# Edits to a minibinder against a DUF7793 protein

The target was a DUF7793 domain-containing protein from a Bacteroidota bacterium.

Target sequence: MAIIITEIKLHHSTFILYSNTILEIYLNDNCFYTMTECVDIEIAIEKLRKQSELRVILIAGLYSDSDAEARQFAASDKIFKNIIAMAMVTRSLAQDLLGNFIIAFDKPSKPAKVFHSREKAMDWILKT

Starting binder sequence: KSSSKEKEFKLSLAKLVLDALDYLADKLKKVSPSDRKSIRIDYYDKLDKEVKKAYIKFLKDNGDDDDDDDIDFDFSADD

A model of the two together, with the target as the first chain:
């Protein structure tokens, strides 16, 4: 049985850690993500995971965007070295296409996949 | 055949989307913070419509299927 253990709320993103080591990251709507936001997210993941590797579900914000450096960092080993897998839940066709492209070409070191619904993302992340 | 052609189409479309979003990011740096939200929404909505239109046209040209439920951006096909 999974229950919420910890919640961290930043001005751009909200983090919810569950007892089964699933971390949900909710990216705010209409936010633009740069390396500044990426560093905040990395620090939050490190704080929340302690000694564990986490399964991450990343929920995209509506109309959220990022610069090229932030996109590359999000797929990098700085993020992926301490997680088991990442599922990204998209809110638009552009996000869907971009997320799939980043995974295919930046090749994160752990499994990563794009979904249109949180439910399907949860089903996949638990099996991975 | 069709899976290779579809993968090549998705690649070209993804590069277009990346270029468009990079253009938007650079443009937004030059506008006041108060204007960025509306400009982002407008541009993103237009981009999403163009992506949908392009993909549906591709499906029609290559499969006689114009249903947007068939849109799939997964690059992991085994071709």
């Amino acid at each position: 049985m999974a229950i919420i253990i910890t919640e961290i709320k930043l001005h751009h993103s909200t983090f919810i850690l569950y007892s089964n080591t699933i971390l949900e990251i909710y990216l705010n709507d209409n936010c633009f993500y740069t390396m500044t936001e990426c560093v905040d997210i990395e620090i939050a993941i490190e704080k929340l995971r302690k000694q564990s590797e986490l399964r991450v579900i990343l929920i995209a914000g509506l109309y959220s965007d990022s610069d090229a450096e932030a996109r590359q960092f999000a797929a990098s080993d700085k993020i992926f070295k301490n997680i088991i897998a990442m599922a990204m839940v998209t809110r638009s066709l552009a996000q869907d296409l971009l997320g799939n492209f980043i995974i295919a070409f930046d090749k994160p070191s752990k499994p990563a996949k794009v979904f249109h619904s949180r439910e399907k993302a949860m089903d996949w992340i638990l099996k991975t | 055949k069709s899976s290779s052609k579809e993968k090549e189409f998705k690649l070209s479309l993804a590069k277009l989307v990346l270029d468009a979003l990079d253009y938007l990011a650079d443009k937004l740096k030059k506008v006041s913070p108060s204007d960025r939200k509306s400009i982002r929404i407008d541009y993103y909505d237009k981009l999403d419509k163009e992506v949908k239109k392009a993909y549906i046209k591709f499906l029609k040209d290559n499969g006689d299927d114009d249903d947007d439920d068939d849109i799939d951006f997964d690059f992991s096909a085994d071709d």

All structures and outcomes below were predicted by computation, and none was measured.

## 1. Positions 41, 62 and 76

The first candidate binder had lysine in place of Ile41, lysine in place of Asn62 and threonine in place of Ser76. Only Ile41, in helix 2, had steadily touched the target, at Tyr63. Predicted affinity was higher, and all three edits entered the running best. Lys41 still lay against Tyr63 and the others made no steady contact, so the contacts did not explain the gain.

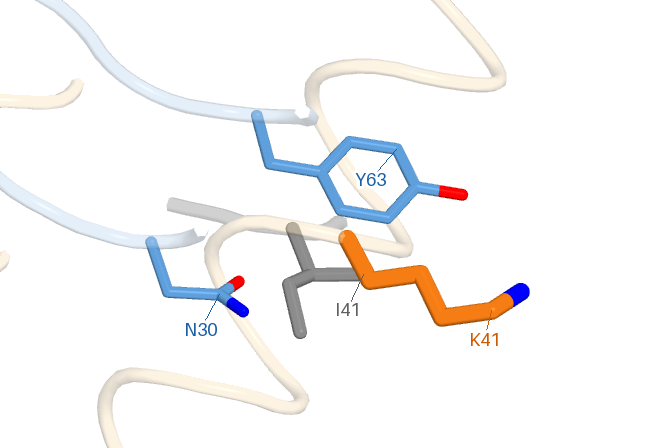
Lysine (orange) in place of Ile41 (gray), with target Asn30 and Tyr63 (blue). Here and below, any dashes link polar atoms that lie close in one sampled model; the text follows the consensus of the predictions, so the two can differ.

## 2. Positions 13 and 18

Helix 1 received phenylalanine in place of Leu13, which had touched target Leu97, and alanine in place of Leu18, which had touched target Arg71, Leu98 and Phe101. The pair was computed to be strongly unfavorable. No reliable binding mode emerged; crowding at 13 or lost hydrophobic packing at 18 could have been responsible.

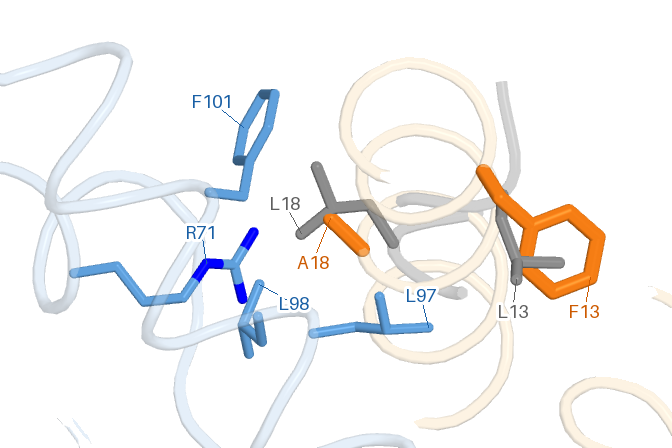
Alanine in place of Leu18 and phenylalanine in place of Leu13, with target Arg71, Leu97, Leu98 and Phe101.

## 3. Position 7

Arginine was put in place of Lys7, a helix 1 residue without lasting target contact. Predicted affinity was about the same, and the edit was not kept. Arg7 preserved the charge and only grazed target Phe105.

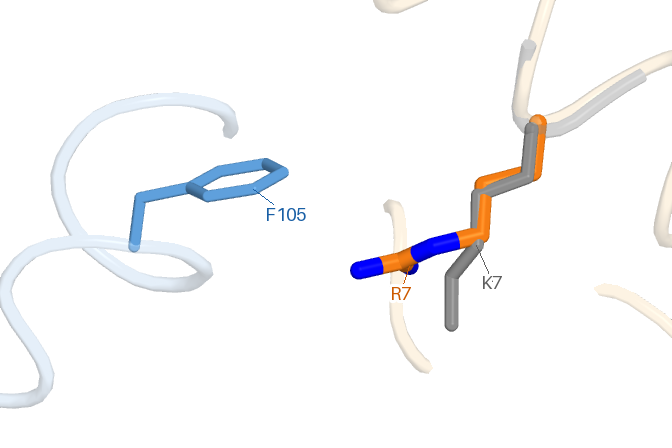
Arginine in place of Lys7, with target Phe105.

## 4. Positions 40 and 48

Helix 2 took alanine in place of Arg40 and threonine in place of Asp48. Arg40 had rested on target Asn30 and Tyr63; Asp48 had touched target Ser92 and hydrogen-bonded to the backbone of Leu93 and Ala94. Predicted affinity was far lower, and the binder's placement became uncertain. Aspartate suits the exposed backbone amides at the start of a helix, so its loss may have mattered, but neither edit was tested alone.

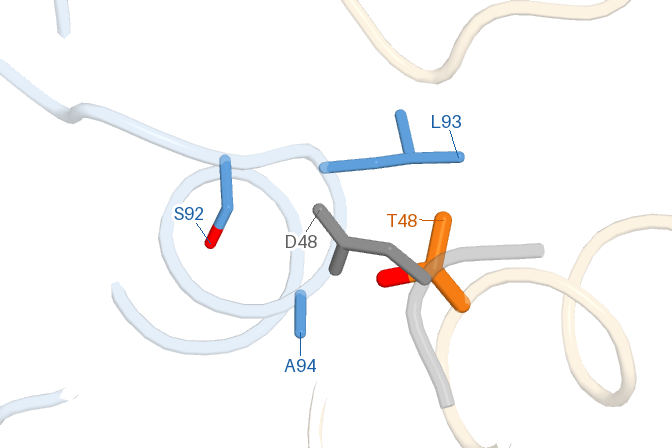
Threonine in place of Asp48, with target Ser92, Leu93 and Ala94.

## 5. Position 17

This candidate had alanine in place of Val17, which had reached from helix 1 to target Ala94 and Leu98. The edit was computed to be strongly unfavorable. Ala17 made no steady contact, and binder Asp45 and Phe75 lost their packing against target Tyr63 and Leu97, respectively. Alanine was probably too small to fill this hydrophobic spot.

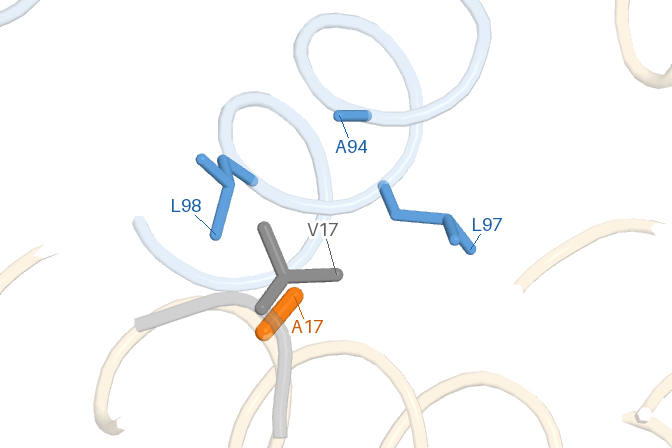
Alanine in place of Val17, with target Ala94, Leu97 and Leu98.

## 6. Positions 52 and 75

The edits were arginine in place of Lys52, a helix 2 neighbor of target Leu93, and valine in place of Phe75, a loop residue covering target Leu97, Asn100, Phe101, Ala104 and Phe105. Predicted affinity was lower. Both new residues merely brushed Leu93, and binder Leu11 lost Phe101 and Phe105. Uncovering this aromatic patch was a plausible cause.

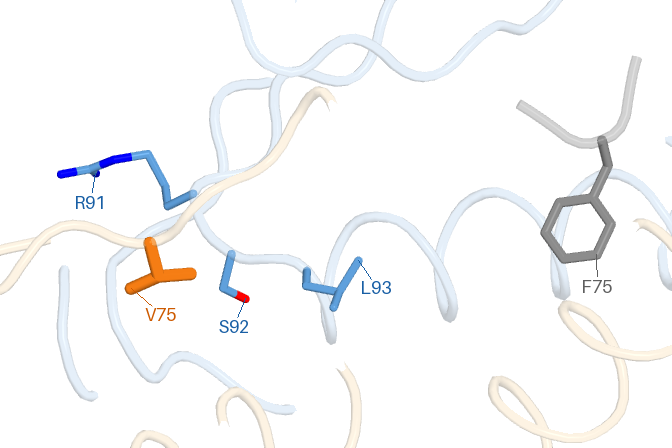
Valine in place of Phe75, with the old binder overlaid on the new pose near target Arg91, Ser92 and Leu93.

## 7. Positions 11 and 75

Proline in place of Leu11 accompanied alanine in place of Phe75. Both original residues had touched the patch around target Phe101 and Phe105. Predicted affinity was much lower, with no dependable pose. Proline may have distorted helix 1, while alanine offered little hydrophobic surface.

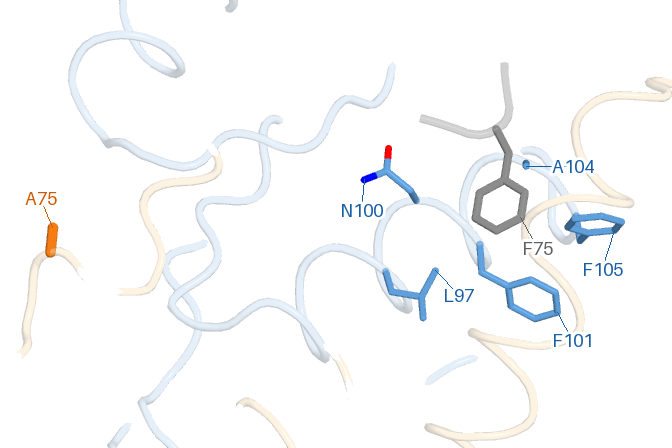
Alanine in place of Phe75, overlaid on the earlier pose near target Leu97, Phe101 and Phe105.

## 8. Positions 41 and 73

Glutamate stood in place of Lys41, which had touched target Tyr63, and valine in place of Phe73, a loop residue spanning target Leu93, Asp96, Leu97 and Asn100. The pair was computed to be roughly neutral and was not retained. Glu41 kept Tyr63 and added a hydrogen bond to target Asn30, whereas Val73 reached only Leu93. Gains and losses may have cancelled.

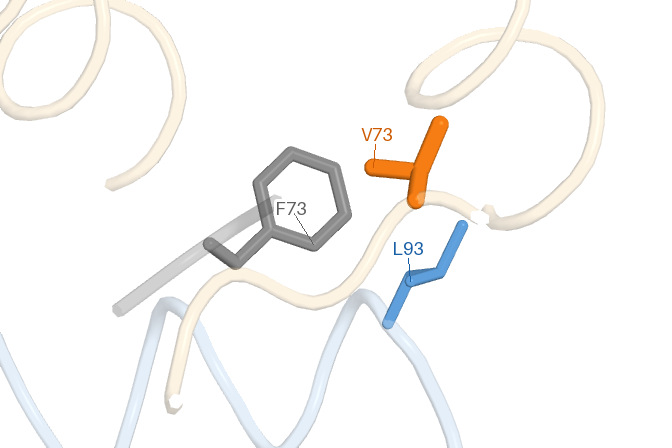
Valine in place of Phe73, with the old binder overlaid on the new pose near target Leu93.

## 9. Position 44

Helix 2 received arginine in place of Tyr44, which had touched target Tyr63 and Gln95 and hydrogen-bonded to the Ser64 backbone. The edit was computed to be favorable and joined the running best. Arg44 stayed against Tyr63 and bonded to the backbone of both Tyr63 and Ser64, while binder Arg40 gained a bond to the target Asn30 backbone. A long side chain rich in hydrogen-bond donors probably suited the carbonyls of this target loop.

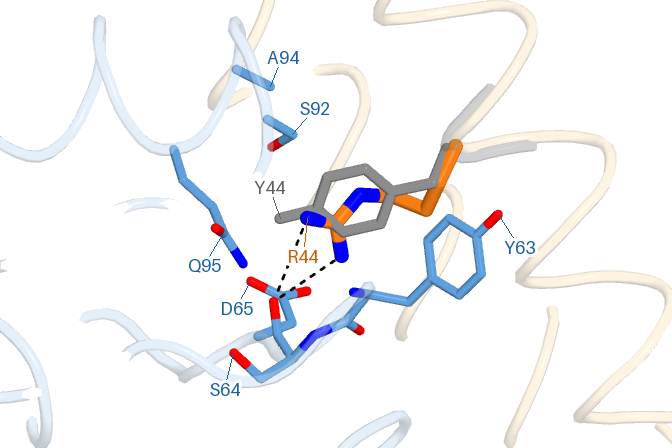
Arginine in place of Tyr44, with target Tyr63, Ser64 and Gln95.

## 10. Positions 18, 40 and 73

This candidate combined lysine in place of Leu18, lysine in place of Arg40 and leucine in place of Phe73. On the target, Leu18 had touched Arg71, Leu98 and Phe101; Arg40, Asn30 and Tyr63; and Phe73, the helix face from Leu93 to Asn100. Predicted affinity was far lower, and the complex could not be modelled reliably. A positive charge at 18, amid hydrophobic residues and beside Arg71, was one possible cause.

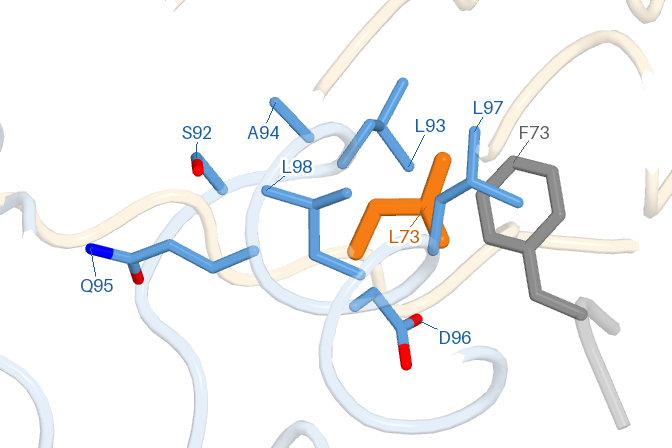
Leucine in place of Phe73, overlaid on the earlier pose near target Leu93, Asp96 and Leu97.

## 11. Positions 44, 73 and 74

The edits were phenylalanine in place of Arg44, leucine in place of Phe73 and threonine in place of Asp74. Arg44 had bonded to the backbone of target Tyr63 and Ser64, Phe73 had lain along the target helix, and Asp74 had grazed target Asn100. The set was computed to be unfavorable. Phe44 touched Tyr63 without hydrogen bonds, and Thr74 packed against Asn100, which Leu73 no longer reached. The missing backbone bonds may have contributed.

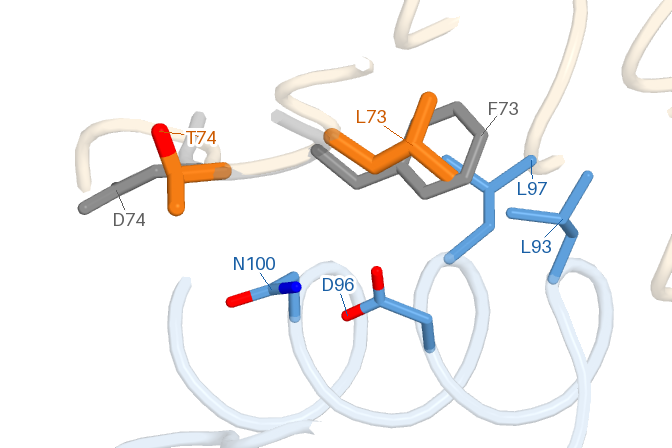
Leucine in place of Phe73 and threonine in place of Asp74, with target Leu93, Asp96, Leu97 and Asn100.

## 12. Positions 13 and 44

Valine went in place of Leu13, a neighbor of target Leu97, and glutamine in place of Arg44, the partner of target Tyr63 and Ser64. Predicted affinity was much lower. Val13 still touched Leu97 and Gln44 still bonded to Tyr63, but the Ser64 bond disappeared and the binder shifted. The shorter side chains perhaps could not hold the earlier arrangement.

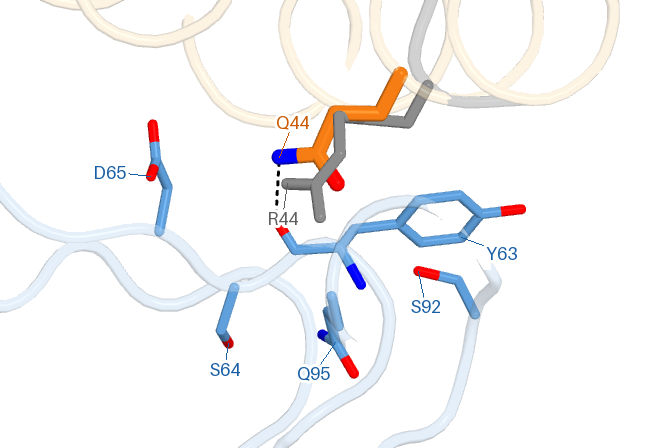
Glutamine in place of Arg44, with target Tyr63, Ser64 and Asp65.

## 13. Positions 41 and 47

Helix 2 took arginine in place of Lys41, which had touched target Tyr63, and proline in place of Leu47, which had skimmed target Ala94. The pair was computed to be strongly unfavorable and gave no trustworthy pose. Proline probably disrupted the helix carrying binder Arg44 and Asp48, although its effect was not isolated.

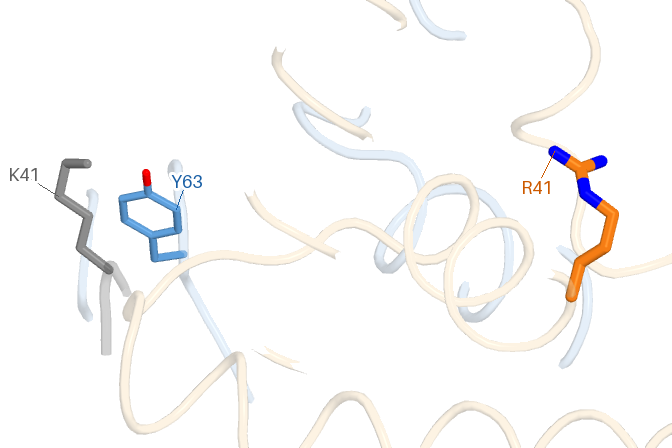
Arginine in place of Lys41, overlaid on the earlier pose near target Tyr63.

## 14. Position 37

Tryptophan was put in place of Lys37, which had reached from helix 2 to target Asn30. Predicted affinity was lower. Trp37 touched the same residue, leaving the decline unexplained by contacts; a bulky ring may have suited this polar site poorly.

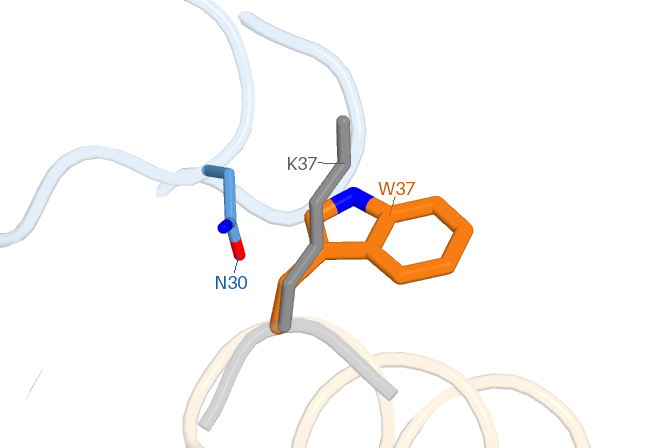
Tryptophan in place of Lys37, with target Asn30.

## 15. Positions 25 and 74

Arginine in place of Ala25, in helix 1, accompanied threonine in place of Asp74. Ala25 had touched target Phe32, and Asp74 had grazed target Asn100. Predicted affinity was higher, and both edits entered the running best. Arg25 kept Phe32 and added a salt bridge to target Asp65 and a hydrogen bond to the Ser66 backbone, despite the like charge of target Arg71 nearby. Thr74 remained marginal, making Arg25 the likelier, though unproven, source of the gain.

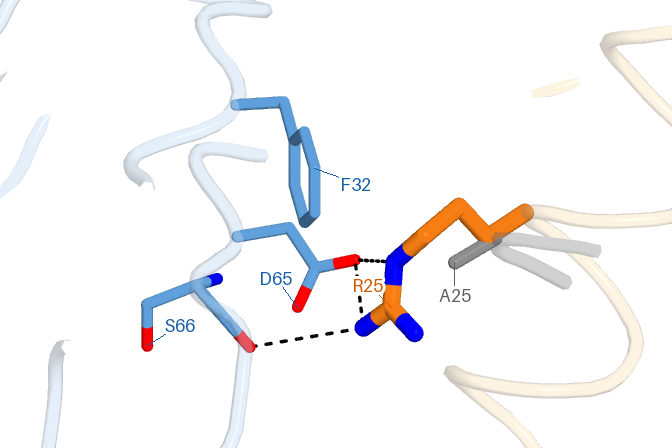
Arginine in place of Ala25, with target Phe32, Asp65 and Ser66.

## 16. Positions 11, 38 and 75

This candidate had valine in place of Leu11, lysine in place of Ser38 and isoleucine in place of Phe75. Leu11 had touched target Phe101 and Phe105, and Phe75 target Leu97, Asn100, Phe101 and Ala104; Ser38 had no steady partner. Predicted affinity was essentially unchanged, and the edits were dropped. Val11 retained Phe105 and Ile75 retained Phe101 and Ala104, apparently enough hydrophobic cover.

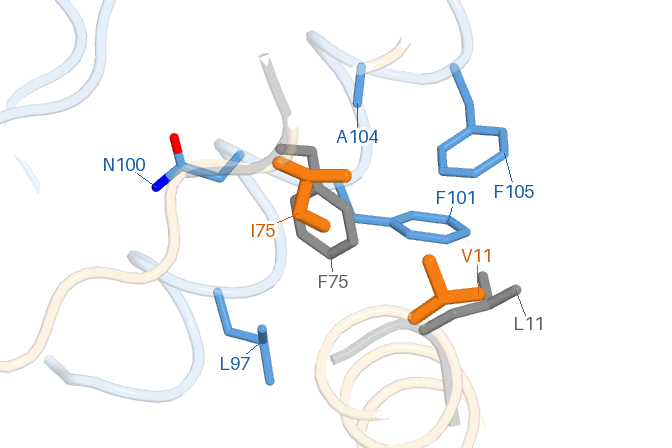
Isoleucine in place of Phe75 and valine in place of Leu11, with target Phe101, Ala104 and Phe105.

## 17. Positions 1, 70 and 75

The loop edits were histidine in place of Lys1, glutamate in place of Asp70 and isoleucine in place of Phe75. Only Phe75 had steadily engaged the target, around Phe101. The set was computed to be about neutral and was not kept. Ile75 again covered target Phe101 and Ala104, which seemed sufficient even though binder Phe73 lost target Asn100.

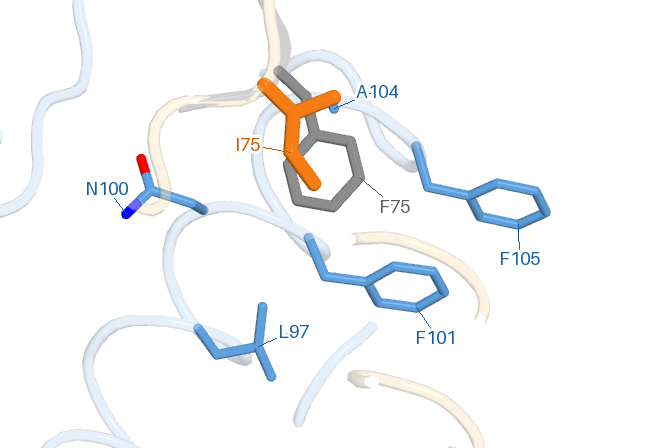
Isoleucine in place of Phe75, with target Asn100, Phe101 and Ala104.

## 18. Position 59

Helix 2 received lysine in place of Leu59, which had no persistent target contact. Predicted affinity hardly moved, and the running best stood. Lys59 also stayed clear of the target, which likely explained the result.

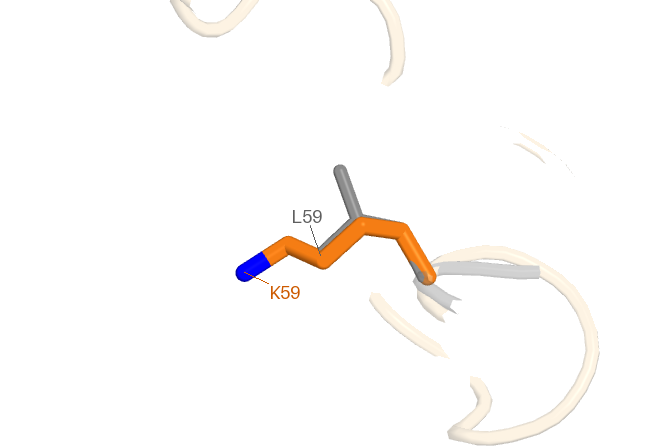
Lysine in place of Leu59, with no target residue close enough to draw.

## 19. Position 75

Isoleucine in place of Phe75 was the sole edit; the ring had touched target Leu97, Asn100, Phe101 and Ala104. Predicted affinity was similar, and Phe75 was retained. Ile75 kept all these partners except Leu97, suggesting that hydrophobic bulk mattered more than aromaticity.

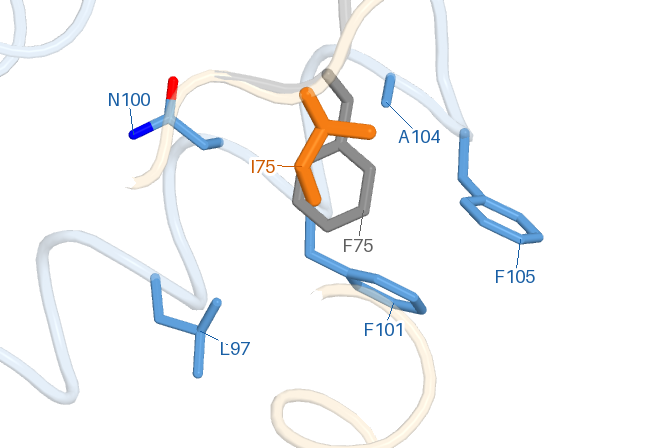
Isoleucine in place of Phe75, with target Leu97, Asn100, Phe101 and Ala104.

## The final design and what the predictions favored

Candidate 15 was the best overall, with far higher predicted affinity than the start. It carried the new residues Arg25, Lys41, Arg44, Lys62, Thr74 and Thr76.

Final binder sequence: KSSSKEKEFKLSLAKLVLDALDYLRDKLKKVSPSDRKSIRKDYRDKLDKEVKKAYIKFLKDKGDDDDDDDIDFTFTADD

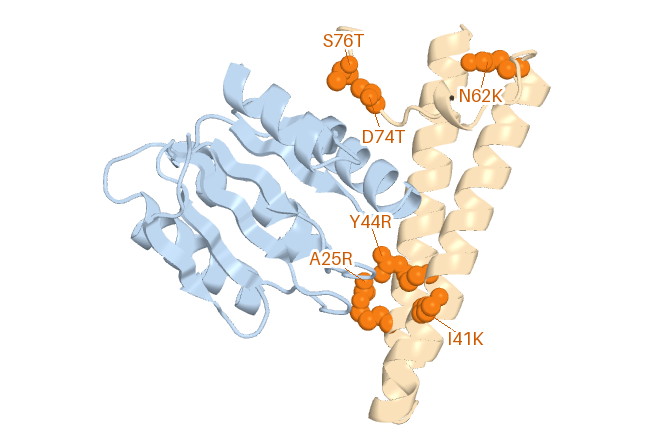
The final complex, with the target pale blue, the binder pale orange and the changed side chains as orange spheres.

Against the target's helical face from Leu93 to Phe105, the predictions favored hydrophobic cover from binder Leu11, Leu13, Ala14, Val17, Leu18, Phe73 and Phe75, with binder Asp48 bonding to the backbone at the helix start. Position 17 needed more bulk than alanine, while position 75 accepted isoleucine.

Against the target's loops, they favored long polar side chains: binder Arg44 for the Tyr63 and Ser64 backbone, and probably Arg25 for Asp65. Binder Arg40 and Asp45 added hydrogen bonds to target Asn30 and Tyr63, respectively.

The predictions argued against alanine at 17 and tryptophan at 37. On the less direct evidence of combined edits, they also disfavored proline within either helix, small residues at 75, and replacing Leu13, Leu18, Arg40, Arg44 or Asp48.